Scientist: The target is the ribonuclease VapC from Geodermatophilaceae: MTLVVDSSAVVAALVNDGPEGDWAREAMEGQPLAAPAHLFVEVSNSLRRNVMAGHLTRDVAALAHHDLAQLRVAVFGFEPFAERVWELHPTVTAYDAAYVALAEELDVPVVTLDRRLARANGPTCTFLTPD

The starting binder is a nanobody: QVQLVESGGGLVQAGGSLRLSCGASGTTFSPYSMGWYRQASGKQRELVASIFRRGIIIYADSVKGRFTISRDNAKNTVYLQMNSLKPEDTAVYYCKARVKISGKWYKYWGQGTQVTVSS

Predicted complex (target, then binder):
């Protein structure tokens, strides 16, 4: 089943050695993945922030960033989803709304570790989260 | 209530072509998007192509260059021209419409039409 993956899920799959990382890798294993084009920049920035905060070493982040560049994801542009992204603005950031709008059109779940997104008012897609 | 009715499916040899149609019926209908999805035996339903109200189109990577979606806005009808068909295109093809009515989102599915591509 095709899954939309957000940056939290991808970051966890790449660098989290604990249960949430295991969950993210298992959830995405063997599945076709889709995402908005900004996924890659968002993950890159998350890796950067984790290094600056001392949560990742530079070497671990660099390896994760290399793996990010090799990730096989069907990428979608913003233009088809612009109207729906804006409609979601009262309750969902534009960054997150792009994942939601894509998943709604594809009729597939969003894989995310962000429980605030998963319970936000507005989205009509389903979410896959670690309990 | 909106009903979607697909037509144009059938059996075709590899390399052949088919044209699917999806007509909408019911009350006033102004979809945000209309599209084609397919489900092969034992697999999950997947997007094939979608056309949005503003005319923007998306395609699944597996059909780009071979399939063309188009829309007759006056009739709320969408078409899928399928060229250079391959056995892996064999599936039930469903029409879907997404519409916002009174601030709420709805989705409607057709009954599906079988497309079988023989080698």
């Amino acid at each position: 089943m095709t899954l939309v993956v957000d940056s939290s899920a991808v970051v966890a799959a790449l660098v989290n050695d604990g249960p949430e990382g295991d969950w993210a890798r298992e959830a995405m294993e063997g599945q076709p993945l889709a995402a908005p084009a900004h996924l890659f920049v968002e993950v890159s920035n998350s890796l950067r922030r984790n290094v600056m905060a001392g949560h990742l070493t530079r070497d671990v982040a660099a390896l994760a960033h290399h793996d990010l560049a090799q990730l096989r994801v069907a990428v979608f542009g913003f233009e088809p989803f612009a109207e729906r992204v804006w409609e979601l603005h009262p309750t969902v950031t534009a960054y997150d709304a792009a994942y939601v709008a894509l998943a709604e059109e594809l009729d597939v779940p969003v894989v995310t570790l962000d429980r605030r997104l998963a319970r936000a008012n507005g989205p009509t897609c389903t979410f896959l989260t670690p309990d | 209530q909106v009903q979607l009715v697909e037509s144009g499916g059938g059996l075709v040899q590899a390399g052949g072509s088919l044209r699917l149609s999806c007509g909408a019926s019911g009350t006033t209908f102004s979809p945000y998007s209309m599209g084609w999805y397919r489900q092969a035996s034992g697999k999950q339903r997947e997007l094939v192509a979608s056309i949005f109200r503003r005319g923007i189109i998306i395609y699944a990577d597996s059909v780009k260059g071979r399939f063309t979606i188009s829309r007759d806005n006056a009739k709320n009808t969408v078409y899928l021209q399928m060229n250079s068909l391959k056995p892996e295109d064999t599936a039930v093809y469903y029409c879907k419409a997404r519409v916002k009515i009174s601030g709420k989102w709805y989705k409607y599915w057709g009954q599906g039409t079988q497309v079988t591509v023989s080698s």

Where do they meet?

Colleague: Largely on an acidic, helical surface. The target offers glutamates such as E83, E87, E104 and E105, with D107 in a loop and a hydrophobic patch of F76, P80 and F81. The nanobody, numbered sequentially rather than by an antibody scheme, uses all three CDR loops and some framework. Every structure and binding change here comes from computed assessment of predicted interfaces, not from measurement.

Scientist: The first trial is S102D, in CDR3, where the serine has no lasting contact with the target. What happens?

Colleague: Predicted affinity is essentially unchanged. The aspartate finds no partner either, which probably explains why its charge matters little. The starting sequence remains the working design.

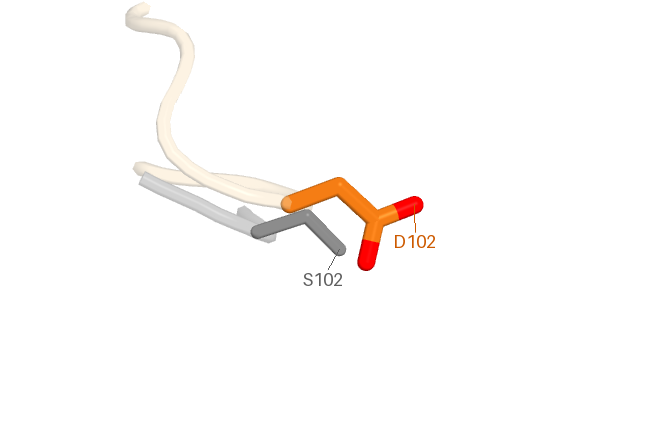
S102D with no target residue near enough to draw; close-ups show old side chains in gray, new ones in orange and target residues in blue. In every panel, a dashed line is a polar contact in that particular model; only those that persist from model to model count as bonds in the text.

Scientist: What about F52I, I58T and Y59H in CDR2? F52 rests against the target's P80, F81 and E105, I58 against F76 and P80, and Y59 just grazes F76.

Colleague: The variant ranks far lower and is dropped. It has no reliable placement on the target, so its contacts are unknown. Losing an aromatic ring and making I58 polar may leave the hydrophobic patch poorly covered, but the edits can't be separated.

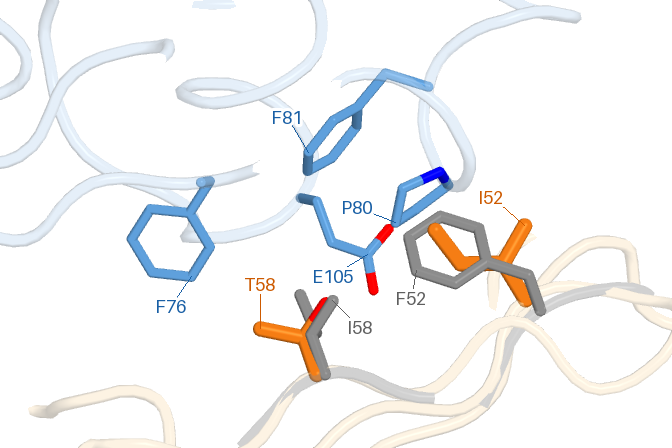
F52I and I58T overlaid on the earlier pose, near target F76, P80, F81 and E105.

Scientist: Next come Y32R, F52N and R53N. Y32, in CDR1, lies against the target's E83, R53 forms a salt bridge with that glutamate, and F52 covers P80 and F81.

Colleague: Predicted affinity decreases sharply, so we keep none of them. The binding arrangement is uncertain. Arginine at 32 might seem suited to E83, but the asparagines remove both a charge pair and a hydrophobic ring, plausibly outweighing any benefit.

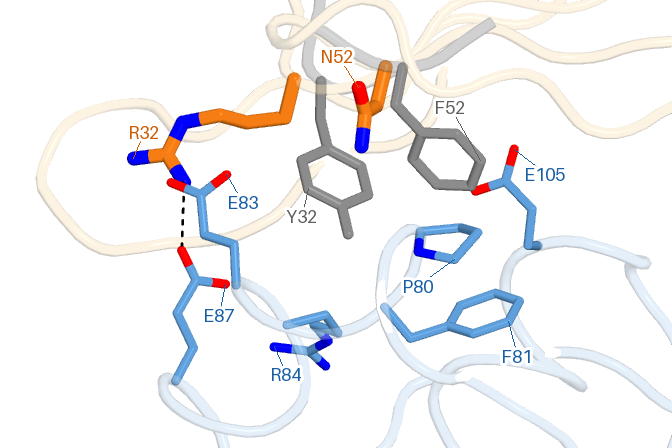
Y32R and F52N beside target P80, F81, E83 and E105.

Scientist: And W105L alone? This CDR3 tryptophan leans on the target's R84 and T124 and hydrogen-bonds to E87.

Colleague: The modelled interaction gets weaker, and tryptophan stays. Leucine only brushes R84, with the other contacts gone. It is hydrophobic too, but lacks the broad ring that can lie along an arginine and the NH that can donate a hydrogen bond, which likely accounts for the loss.

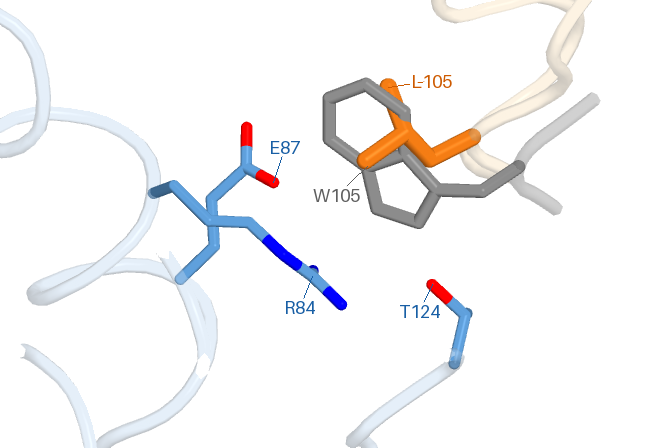
W105L with target R84, E87 and T124.

Scientist: How do S33V, S50F and R98Q fare? The serines, in CDR1 and CDR2, both hydrogen-bond to the target's E105. R98, in CDR3, forms salt bridges with E104 and E105, though it sits near the like-charged R84.

Colleague: They are far inferior by the score and are discarded. No dependable complex emerges. Together they remove the hydroxyls and positive charge around the target's E105, and I suspect that costs more than easing the repulsion from R84 could repay.

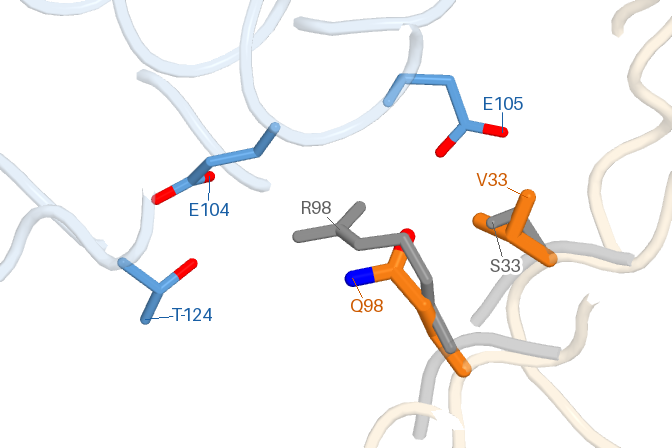
R98Q and S33V on the earlier pose, with target E104, E105 and T124.

Scientist: Consider Y32N, R54Y and I58V. Y32 contacts the target's E83, R54 in CDR2 skims it, and I58 meets F76 and P80.

Colleague: That combination ranks much lower, leaving the working design as it is. Its position on the target is unresolved. Shrinking residues 32 and 58 could loosen the fit, though the new tyrosine may also contribute.

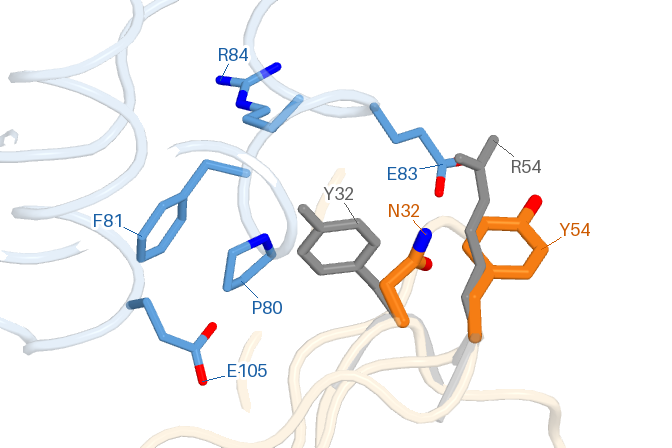
Y32N and R54Y superimposed on the earlier pose, near target P80, E83 and R84.

Scientist: What does F52W do by itself, at the position touching the target's P80, F81 and E105?

Colleague: Predicted affinity decreases steeply, and phenylalanine is retained. The variant can't be placed with confidence. This single edit shows that being aromatic is not sufficient here; the larger double ring may not fit the space.

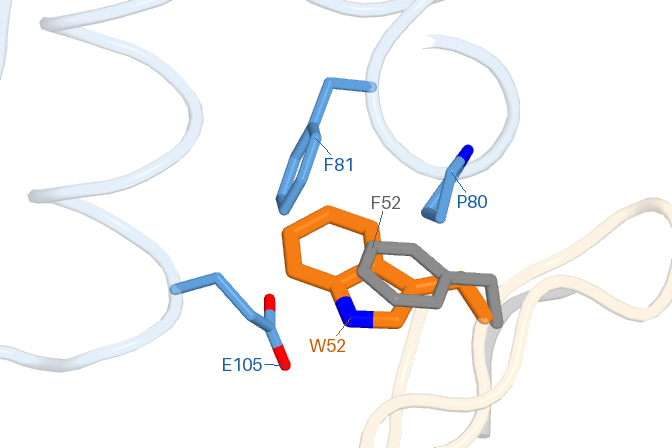
F52W on the earlier pose, with target P80, F81 and E105.

Scientist: Now take Y32I, F52M and Y59G. The old residues touch the target's E83, the P80, F81 and E105 cluster, and, faintly, F76, respectively.

Colleague: The modelled interaction gets much weaker, so these are set aside. I32 still meets E83, and M52 reaches P80 and E105 but misses F81. G59 has no stable contact. Elsewhere, the binder's Q44 gains a hydrogen bond to the target's M1 backbone, while K100 loses its close packing against E87. A flexible methionine may replace the ring poorly, but glycine could also unsettle CDR2.

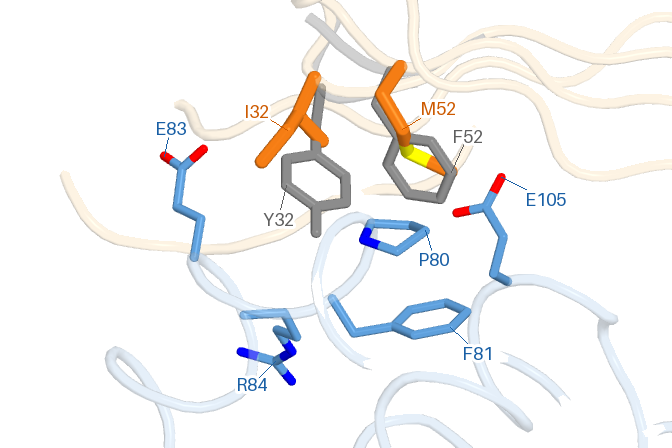
F52M and Y32I among target P80, F81, E83 and E105.

Scientist: What about W105D, replacing the tryptophan that contacts the target's R84, T124 and E87?

Colleague: It ranks far lower and is rejected, with no trustworthy binding geometry. Aspartate could in principle pair with R84, but it would also bring negative charge near E87. As with leucine, the likely problem includes losing the large ring.

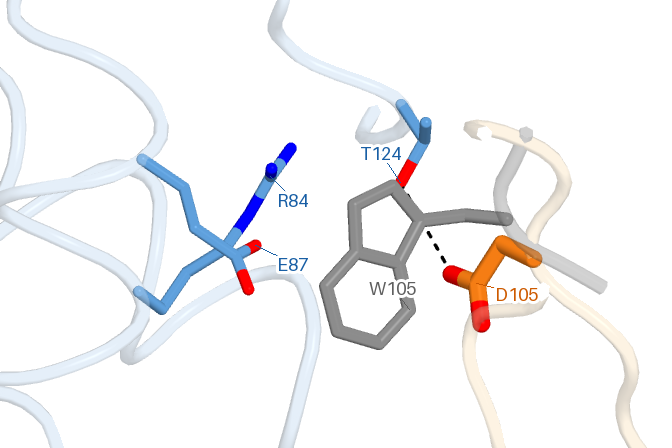
W105D with target R84, E87 and T124.

Scientist: Then there are I58Y, Y59L and K100N. I58 sits against the target's F76 and P80, Y59 brushes F76, and K100 in CDR3 forms a salt bridge with E87.

Colleague: By the score this variant is greatly inferior, and it goes no further. How it would sit is unclear. Asparagine cannot keep the charge pair, and tyrosine may crowd position 58; either could contribute.

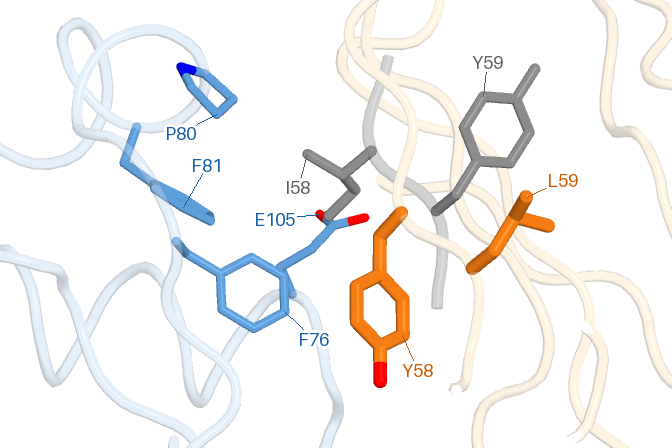
I58Y and Y59L near target F76, P80 and F81.

Scientist: How about I57A? This CDR2 isoleucine has no persistent contact with the target.

Colleague: Predicted affinity increases, and the variant becomes the working design. Alanine makes no steady contact either, so the contacts don't explain the gain. An indirect effect on the loop is possible.

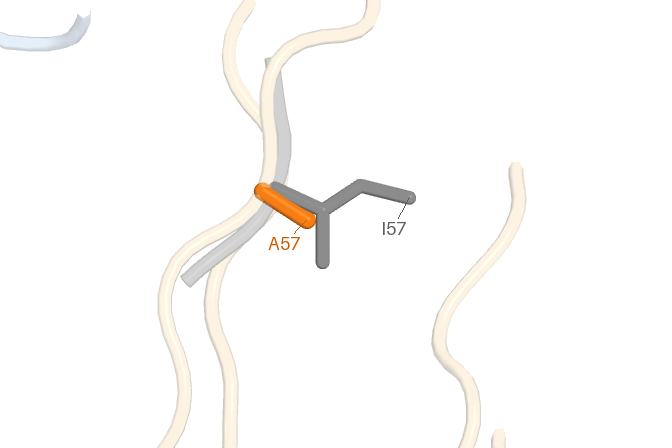
I57A, with no target residue close enough to show.

Scientist: On that background, what follows from S33H, I58F and R98H? S33 and R98 engage the target's E105, R98 also pairs with E104, and I58 lies on the hydrophobic patch.

Colleague: The modelled interaction gets far weaker, so only I57A carries on. The variant has no well-defined placement. Histidine is bulkier than serine and, being mostly neutral, a poor substitute for arginine's charge. Phenylalanine may also be too large at 58.

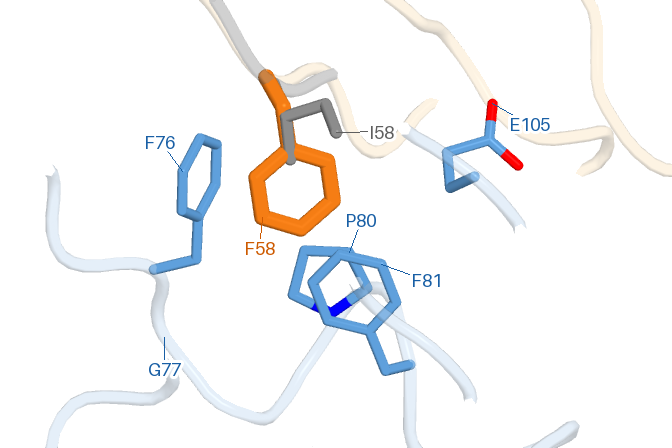
I58F overlaid on the earlier pose, near target F76, P80 and F81.

Scientist: Next are R54T, I56L and K104E. I56, in CDR2, rests against the target's E79 and P80. In the working design, neither R54 nor the CDR3 residue K104 holds a steady contact.

Colleague: This variant ranks higher, and all three edits join I57A in the working design. L56 keeps the contacts with E79 and P80, while the binder's T54 and E104 remain unengaged. Leucine's different branching might fit better, but the contacts show no clear cause and no edit is isolated. The gain comes despite a less positive binder facing an acidic site, suggesting that where charges sit matters more than their total.

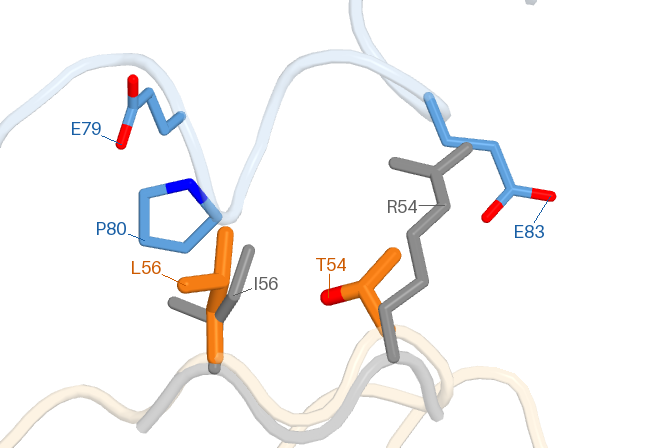
I56L and R54T with target E79, P80 and E83.

Scientist: What if A57I restores the isoleucine? The alanine now lightly touches the target's P80.

Colleague: Predicted affinity stays about level, and the working design keeps alanine. Isoleucine makes the same glancing contact. Alanine's earlier advantage therefore seems to depend on the surrounding sequence.

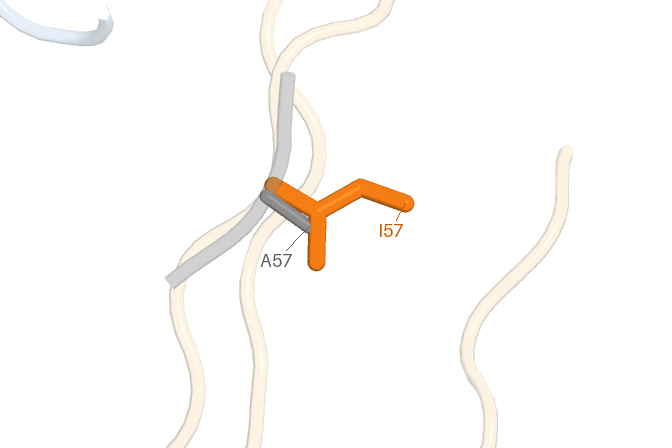
A57I, without any target residue near enough to draw.

Scientist: And I58Y on its own? I58 now nestles against the target's F76, P80 and F81.

Colleague: Predicted affinity decreases greatly, so isoleucine stays. No convincing complex is predicted. Here tyrosine alone is enough to cause the drop, perhaps because its long ring and hydroxyl suit this nonpolar space poorly.

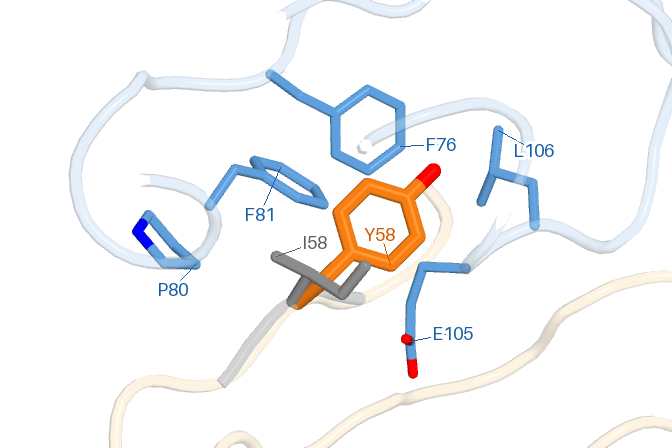
I58Y on the earlier pose, with target F76, P80, F81 and L106.

Scientist: What about Y32F, I58D and K100F? Y32 contacts the target's E83 and R84, I58 covers the hydrophobic patch, and K100 pairs with E87.

Colleague: They rank far lower and are not adopted. The placement is again unreliable. Putting a charge against the hydrophobic patch and removing a salt bridge both look costly, so this says little about Y32F alone.

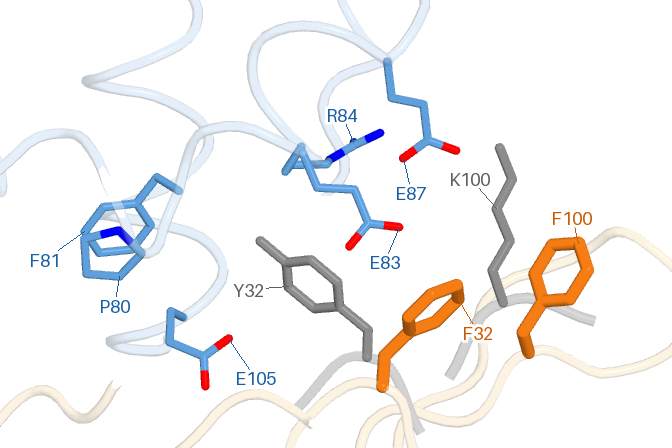
Y32F and K100F superimposed on the earlier pose, near target E83, R84 and E87.

Scientist: Which design comes out best overall?

Colleague: The one carrying R54T, I56L, I57A and K104E. It ranks far higher than the start, with a confidently predicted interface.

Its sequence is: QVQLVESGGGLVQAGGSLRLSCGASGTTFSPYSMGWYRQASGKQRELVASIFRTGLAIYADSVKGRFTISRDNAKNTVYLQMNSLKPEDTAVYYCKARVKISGEWYKYWGQGTQVTVSS

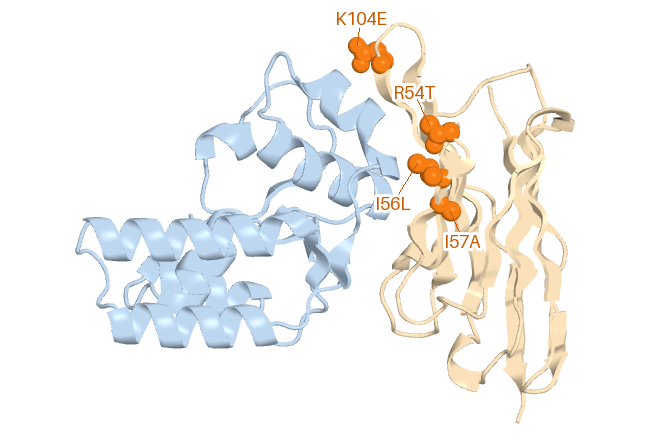
The whole final complex, with the target pale blue, the binder pale orange and side chains that differ from the start as orange spheres.

Scientist: So what does this target want from a binder?

Colleague: The predictions favor closely fitting hydrophobic side chains over the target's F76, P80 and F81: phenylalanine at binder position 52 and isoleucine at 58, with leucine at 56 beside E79 and P80. They also favor tryptophan at 105, against R84 and T124, although its hydrogen bond to E87 is absent from the final model. Single edits support the choices at 52, 58 and 105.

Around them, the favored design gives the target's acids specific partners. The binder's R53 pairs with E83, R98 with E104 and E105, K100 with E87, and K96 and K107 with D107. Small hydroxyl side chains at 33 and 50 hydrogen-bond to the target's E105, and Y32 lies against E83 and R84. In the framework, Y37 bonds to the E105 backbone, L47 meets L106 and Q44 meets M1. Evidence for these positions is less direct, since they change only in combinations or not at all.

The predictions argue against larger rings at 52 or 58, smaller replacements for W105, and combinations that strip the acids of their partners. They leave the most room for change at the margins, at binder positions 54, 56, 57, 102 and 104.